Researcher: The target is a DUF5133 domain-containing protein from Streptomyces: MLLPDRHLVADLLSRYRAWERLVLADPLDTTTRSRFEDVAYTLCVLMGQRTAREAIVKAEAYLRRIKPVPIFPEGTERVGPGVGDRP

The starting design is an antibody Fv, numbered sequentially along each chain: VH: EVQLVESGGGLVQPGGSLRLSCVASGLTFSNHIMSWVRQAPGKGLEWVSAIYGGSGITYYSDSVKGRFTISRDSSMNTLYLQMDSLRVEDTAVYFCARLTIKESDDVATVIDALEYWGQGTLVTVSS VL: QSVVTQPPSVSAAPGQKVTISCSGGSFNIGAFGVSWYQQLPGTAPKLLIYDNSNRPSGIPDRFSGSKSGTSATLDITGLQTGDEADYYCGTYDLYLDAMVFGGGTKLTVL

Predicted starting complex, target first:
């Protein structure tokens, strides 16, 4: 699996959080809920996770792995947290 | 030293097609978000399309969806906009632009702001 | 018609201050950062402010931005005749799934 586009992950996570706030502000708005569920699904697919909670955790961990300017040789591989269906 | 140079504009009849190009120097398109923004004569700015340089995922405004196609060729550092089924309301100066990425201390953050702009290329759709 | 609005024009004398407003909603300005662009006559837009209040390198501090709720403002102090331009706010709109711009504000320096 190729690493996800970092900008796409950041944008989808930002949109997910914005929709979540809007759903909480008006829980009976079915259009807002539908749009929230769509972005949550897209984020799950992008991050390879079954639930939005797991997808958010993986997306945040991915974005925190900072490699802004590689001055030194690459370090230790990151091992997944062991949450979800795969390691 | 950063430059974005658009080309391919011109006069075309309604229903026709044009392909715009944007060539970058002093920056690359790979791993960046590139956009087309247009401005009709005497009017404001209108976002047209964007492409994520890493994934190639594309977005379009509703006004051009199904008629325009954004693409890139990272080997030539070139962004394209294929415009089909052109309408009079597509008449505008078309700008190529690149989004700014700002990383924070805590989390990498993508900023929805267009830092680099080309000079624009004029597309006139008229019979 | 844009989902974010700006006054069509503002004016002031050299050395004075102007404030340009950008009004939107919870799906755009309320959710995302606001950018501001200067377009001098016959030129491409130039980024002045990003993420509500940050200036790129080379933008003097007499340009400042802020956001409160669903409204944003650009303040320009010490007005110069070279500041005559069109000014646009921009942000992301969650509902449209698109970047949106205000209609623009023409600044005249008298």
């Amino acid at each position: 699996m190729l690493l996800p586009d970092r900008h796409l992950v950041a944008d989808l996570l930002s949109r997910y959080r914005a929709w979540e706030r809007l759903v909480l502000a008006d829980p009976l708005d079915t259009t807002t809920r539908s749009r929230f569920e769509d972005v949550a699904y897209t984020l799950c697919v992008l991050m390879g996770q079954r639930t939005a909670r797991e997808a958010i955790v993986k997306a945040e961990a991915y974005l925190r792995r900072i490699k802004p300017v590689p001055i030194f040789p690459e370090g230790t591989e990151r091992v997944g947290p062991g949450v979800g269906d795969r390691p | 030293e950063v430059q974005l140079v658009e080309s391919g504009g011109g006069l075309v009849q309604p229903g026709g097609s044009l392909r715009l190009s944007c060539v970058a120097s002093g920056l690359t398109f790979s791993n960046h978000i590139m956009s087309w923004v247009r401005q009709a004569p005497g009017k404001g700015l209108e976002w047209v399309s964007a492409i994520y340089g890493g994934s190639g995922i594309t977005y379009y405004s509703d006004s051009v969806k199904g008629r325009f196609t954004i693409s890139r060729d990272s080997s030539m550092n070139t962004l394209y906009l294929q415009m089909d089924s052109l309408r009079v309301e597509d008449t505008a100066v078309y700008f190529c632009a690149r989004l700014t990425i700002k990383e924070s201390d805590d989390v990498a953050t993508v900023i929805d702001a267009l830092e680099y702009w080309g000079q624009g290329t004029l597309v006139t759709v008229s019979s | 018609q844009s989902v974010v609005t700006q006054p069509p024009s503002v004016s002031a004398a050299p050395g004075q201050k102007v404030t340009i407003s950008c009004s939107g909603g919870s799906f755009n300005i309320g959710a995302f950062g606001v950018s501001w662009y200067q377009q001098l006559p016959g030129t491409a837009p130039k980024l002045l402010i990003y993420d509500n209040s940050n200036r790129p390198s080379g933008i003097p501090d007499r340009f400042s931005g802020s956001k409160s709720g669903t409204s944003a403002t650009l303040d320009i102090t010490g007005l110069q005749t070279g500041d005559e331009a069109d000014y646009y706010c921009g942000t992301y709109d969650l509902y449209l799934d698109a970047m949106v711009f205000g209609g623009g504000t023409k600044l005249t320096v008298l």

How does it sit?

Modeller: Every structure and binding change here is computed, not measured. Heavy-chain Asn31, Ile33, Tyr52, Ile101 and Val110 gather around target His7. Tyr52 also hydrogen-bonds to target Asp11, and heavy-chain Gly54 and Ser55 to target Asp5, in a loop. Light-chain Phe27, Phe32, Tyr92 and Leu94 cover the target's helix from Ser14 to Leu22, while the CDR-L3 backbone hydrogen-bonds to target Arg35.

Researcher: True or false: heavy-chain I101L+E103D would cost some binding.

Modeller: False; predicted binding is retained, and the start remains the current lead. Leucine rests against target His7 as isoleucine does. The shorter aspartate only grazes target Arg6 and Pro68, where glutamate lies against Pro68.

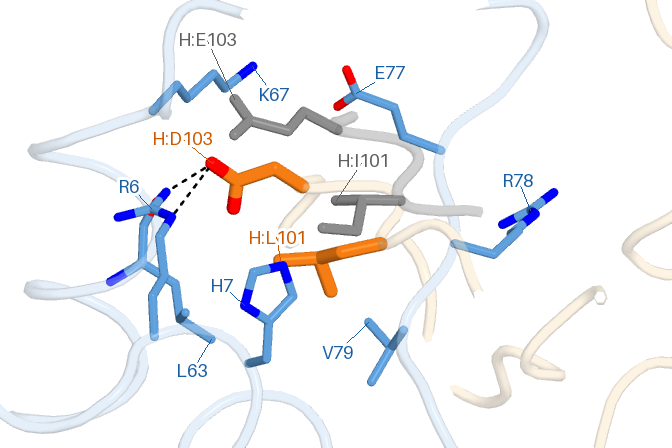
Heavy-chain I101L+E103D near target Arg6 and His7, with old side chains gray, new ones orange and target residues blue. These views use one predicted model apiece and draw its polar contacts as dashes; a bond that most other predictions lack is treated as absent in the text.

Researcher: With heavy-chain V107Y+V110N, would the complex be more or less stable?

Modeller: More stable in the prediction, so this becomes the current lead. In CDR-H3, Val107 hardly reaches target Leu63, whereas tyrosine lies against Leu13, Glu60 and Leu63 and hydrogen-bonds to Glu60. Asn110 gives up valine's contacts with target His7 and Ala10. The ring's reach plausibly helps, but the swaps come together and the pose shifts.

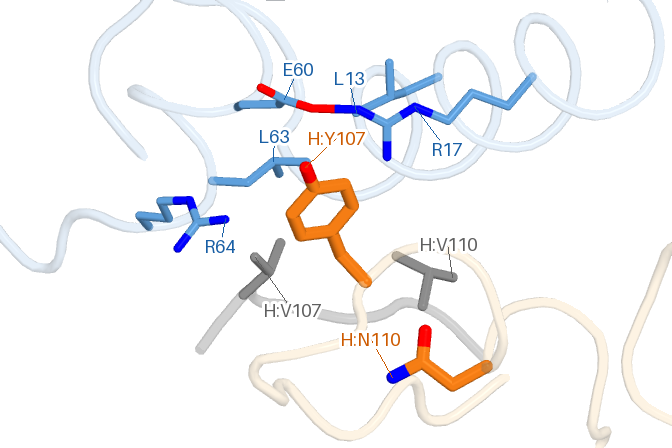
Heavy-chain V107Y+V110N, with target Leu13, Glu60 and Leu63.

Researcher: Can I order heavy-chain S55D + light-chain L94V without worrying about losing binding?

Modeller: No, predicted binding drops sharply, and no reliable pose emerges. Ser55 hydrogen-bonds through its backbone to target Asp5, which might repel an aspartate. Valine might also cover less of target Arg15, Ala18 and Trp19 than leucine does. Either swap could be responsible.

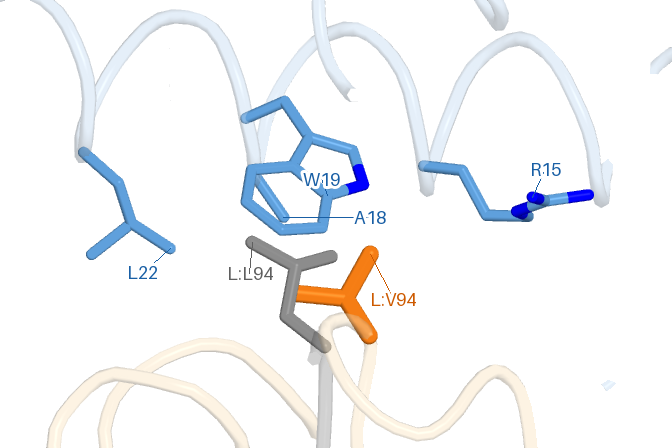
Light-chain L94V, with target Arg15, Ala18, Trp19 and Leu22.

Researcher: If the binder carried heavy-chain F29D + light-chain L94G, would binding get stronger?

Modeller: No, it is predicted to weaken greatly, leaving the pose uncertain. Glycine removes the side chain that sits on the target's helix. Phe29 has no lasting target contact, but a charge there might disturb the fold of CDR-H1.

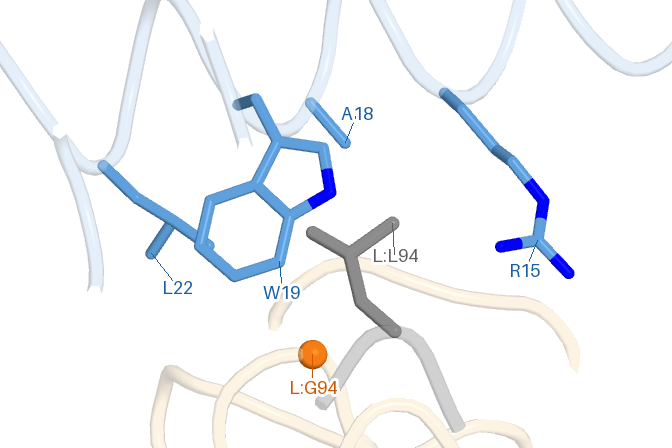
Light-chain L94G, with target Arg15, Ala18, Trp19 and Leu22.

Researcher: True or false: heavy-chain A108T would cost some binding.

Modeller: True, modelled binding falls. This CDR-H3 alanine makes no consistent contact, and threonine merely brushes target Ser14 and Arg17 as the pose moves. The contacts don't explain the loss.

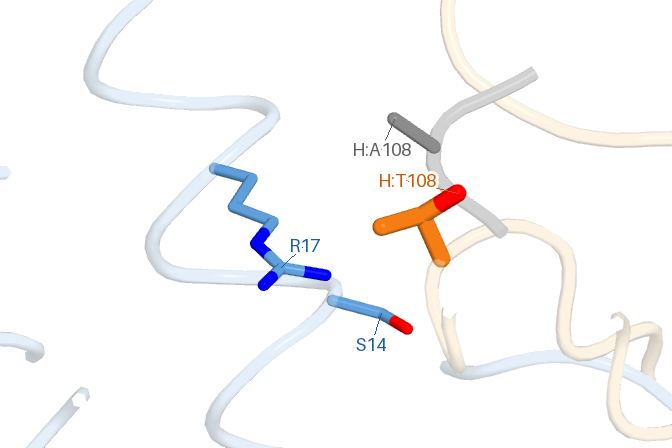
Heavy-chain A108T, with target Ser14 and Arg17.

Researcher: Would heavy-chain G53K+I111K make the complex more or less stable?

Modeller: Far less stable, as computed, with no dependable pose. Gly53 in CDR-H2 just reaches target Asp5, and Ile111 in CDR-H3 has no regular partner on the target. Two long, charged side chains may upset the loops' shapes, though that is inference.

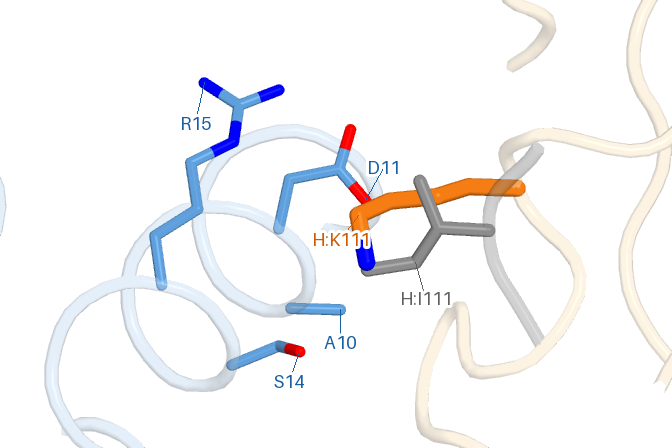
Heavy-chain I111K laid onto the earlier pose, with target Ala10, Asp11, Ser14 and Arg15.

Researcher: Can I order heavy-chain S30Y+Y52F without risking binding?

Modeller: No, binding is expected to drop. Position 30 holds no steady contact either way. Phe52 keeps the ring against target His7, Leu8 and Asp11 and adds Asp5, but lacks the hydroxyl that hydrogen-bonds to Asp11 and Arg15. That is a likely cause, although the shifted pose also separates heavy-chain Tyr107 from target Leu63 and breaks the bond from heavy-chain Gly54 to target Asp5.

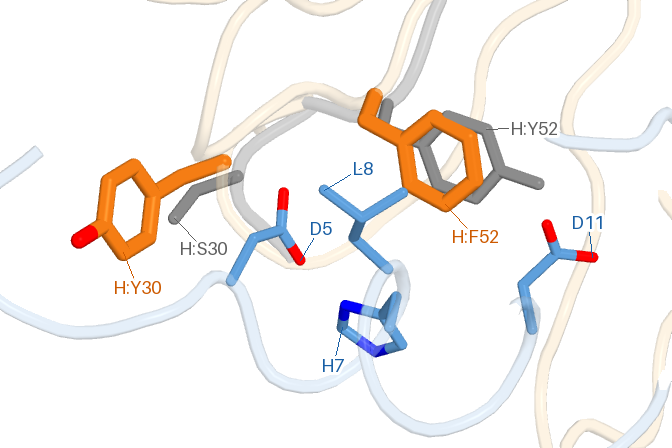
Heavy-chain S30Y+Y52F, with target Asp5, His7, Leu8 and Asp11.

Researcher: Would light-chain D97E make binding stronger?

Modeller: No, predicted binding stays about the same, so the current lead stands. This CDR-L3 aspartate skims target Arg15 and Arg35, while the longer glutamate forms a salt bridge with Arg35. Heavy-chain Ile57 meanwhile comes off target Leu8, perhaps cancelling the benefit.

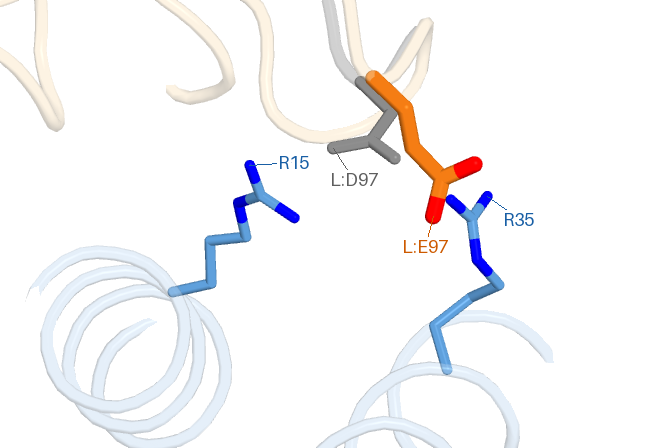
Light-chain D97E, with target Arg15 and Arg35.

Researcher: True or false: heavy-chain H32S would cost some binding.

Modeller: False; it gains predicted binding and joins the current lead. Histidine and serine both only graze target His7, so direct contacts don't account for the gain. The pose shifts, and a smaller residue may let CDR-H1 settle differently.

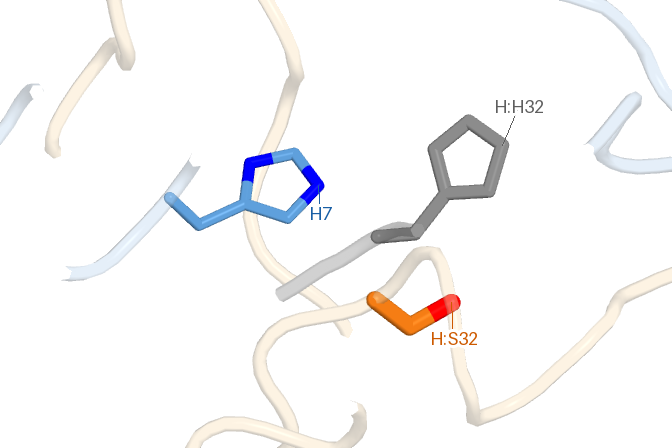
Heavy-chain H32S, with target His7.

Researcher: If heavy-chain G26N+L27G went in, would the complex be more or less stable?

Modeller: Less stable, by prediction. Both CDR-H1 positions lose a faint touch on target Glu74, while heavy-chain Ile111 gains contact with target Asp11. Those changes explain little; moving a glycine and removing a leucine could reshape the loop.

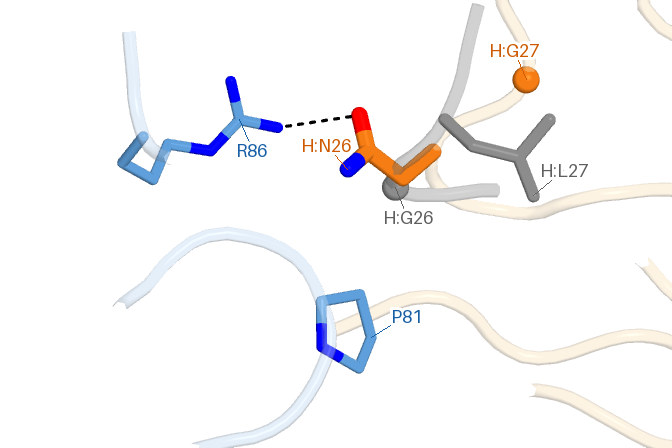
Heavy-chain G26N+L27G, with target Pro81 and Arg86.

Researcher: Can I order light-chain Y92W and count on keeping binding?

Modeller: No, modelled binding drops. Tyrosine both leans on target Arg15 and hydrogen-bonds to it; tryptophan keeps only the packing. Its bulk may also displace neighbours: light-chain Phe32 leaves target Ala18, and light-chain Asp97 loses the salt bridge it makes with target Arg35 in the current lead. Heavy-chain Asp112 also nears the like charge of target Asp11.

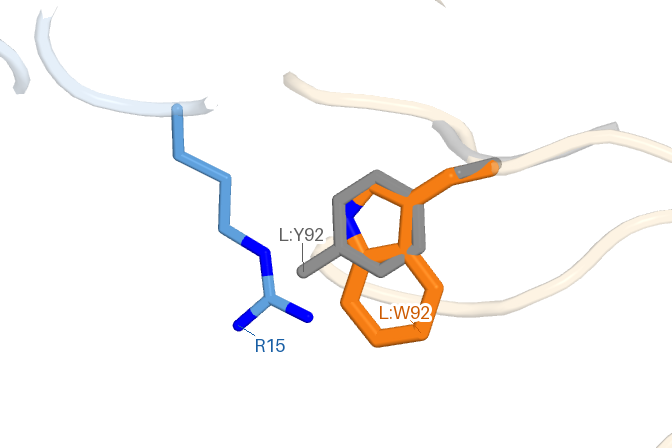
Light-chain Y92W, with target Arg15.

Researcher: If the binder carried heavy-chain G54R, would it bind more strongly?

Modeller: No, it is predicted to weaken instead. Arginine rests on target Asp5, which glycine now scarcely touches, but forms no salt bridge. The shift again brings heavy-chain Asp112 near target Asp11, so repulsion may contribute, as may the loss of glycine's flexibility.

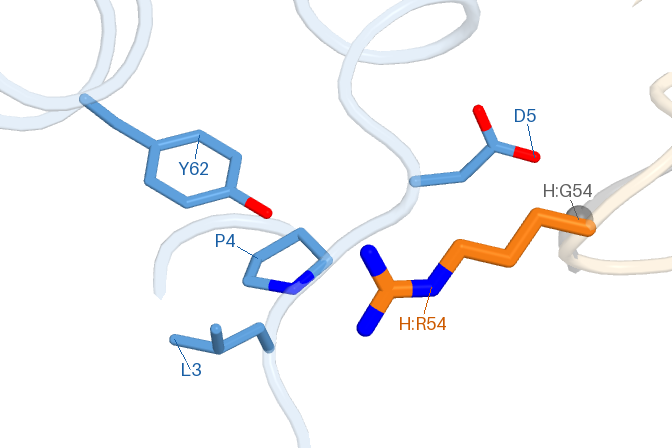
Heavy-chain G54R, with target Leu3, Pro4, Asp5 and Tyr62.

Researcher: True or false: heavy-chain Y107F+E115L would cost some binding.

Modeller: True, some predicted binding is lost. Tyr107 now covers target Leu13, Leu63 and Arg64; phenylalanine meets Glu60 and Arg64, leaving both leucines. Leu115 reaches target Phe72, where glutamate has no stable contact. Losing the nonpolar packing at 107 may matter, but neither swap is assessed alone.

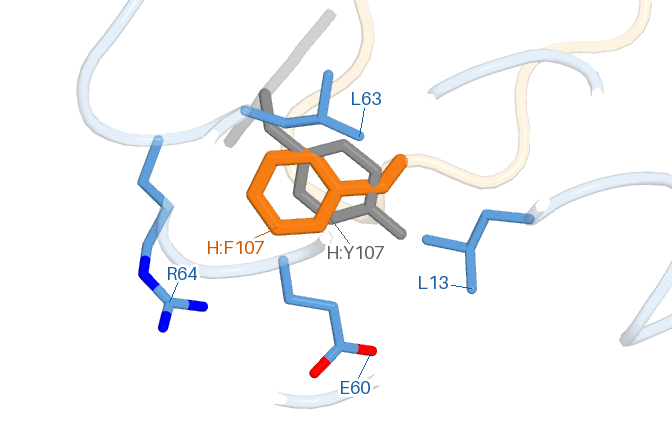
Heavy-chain Y107F, with target Leu13, Glu60, Leu63 and Arg64.

Researcher: With heavy-chain K102E + light-chain L94M, would the complex be more or less stable?

Modeller: More stable, as modelled, and both swaps enter the current lead. Met94 trades leucine's contact with target Arg15 for Leu22, keeping Ala18, Trp19 and the backbone bond to Arg35. Its longer, flexible side chain may suit that nonpolar patch. Glu102 loses lysine's glancing contact with target Pro68, but its charge reversal could also contribute.

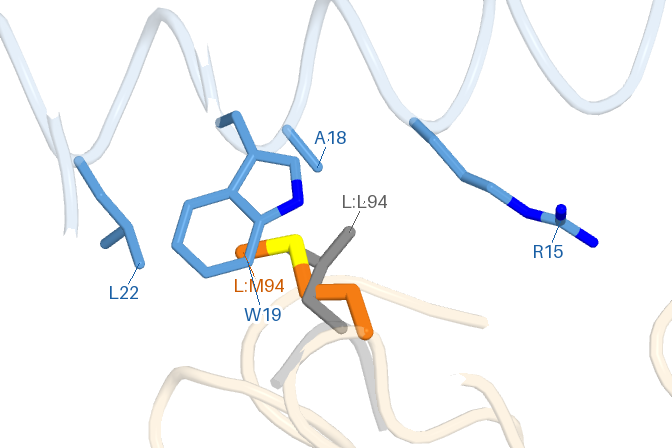
Light-chain L94M, with target Arg15, Ala18, Trp19 and Leu22.

Researcher: Can I order heavy-chain N110T + light-chain M94L without losing binding?

Modeller: No, predicted binding drops. In the current lead, Asn110 now hydrogen-bonds to target Asp11 and to both the backbone and side chain of His7; threonine only rests against Asp11. Leucine at 94 returns from target Leu22 to Arg15. Both changes could play a part.

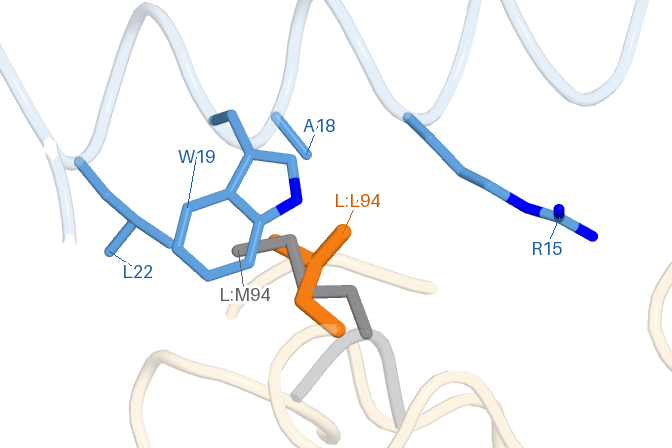
Light-chain M94L, with target Arg15, Ala18, Trp19 and Leu22.

Researcher: Which design is best overall?

Modeller: The one carrying heavy-chain H32S+K102E+V107Y+V110N and light-chain L94M. It has a confidently modelled interface and is predicted to bind far better than the start: VH: EVQLVESGGGLVQPGGSLRLSCVASGLTFSNSIMSWVRQAPGKGLEWVSAIYGGSGITYYSDSVKGRFTISRDSSMNTLYLQMDSLRVEDTAVYFCARLTIEESDDYATNIDALEYWGQGTLVTVSS VL: QSVVTQPPSVSAAPGQKVTISCSGGSFNIGAFGVSWYQQLPGTAPKLLIYDNSNRPSGIPDRFSGSKSGTSATLDITGLQTGDEADYYCGTYDMYLDAMVFGGGTKLTVL

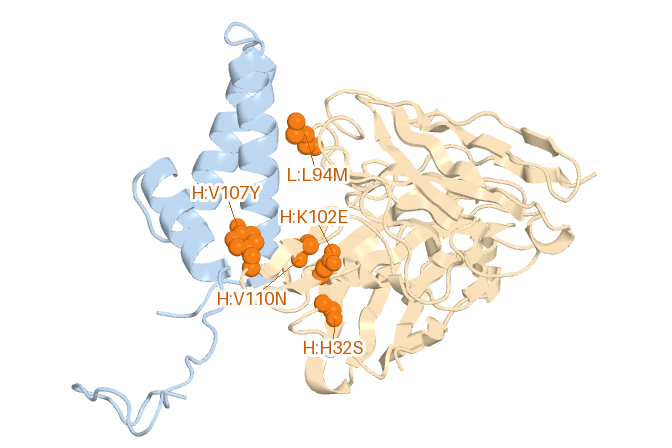
The whole final complex, with the target pale blue, the binder pale orange and side chains changed from the start as orange spheres.

Researcher: What does this target want from a binder?

Modeller: The predictions favor hydrogen-bonding side chains around target His7, Asp11 and Arg15, supplied by heavy-chain Tyr52 and Asn110 and light-chain Tyr92. They favor a long nonpolar residue at light-chain 94 against target Ala18, Trp19 and Leu22, and tyrosine at heavy-chain 107 against target Leu63 and Arg64. Most of these preferences rest on paired swaps, so individual credit is uncertain.

Single swaps favor small residues at heavy-chain 32, 54 and 108, and argue against tryptophan at light-chain 92. More tentatively, avoid shortening light-chain 94, removing the interface tyrosines' hydroxyls, or putting either charge at heavy-chain 53 to 55, beside target Asp5.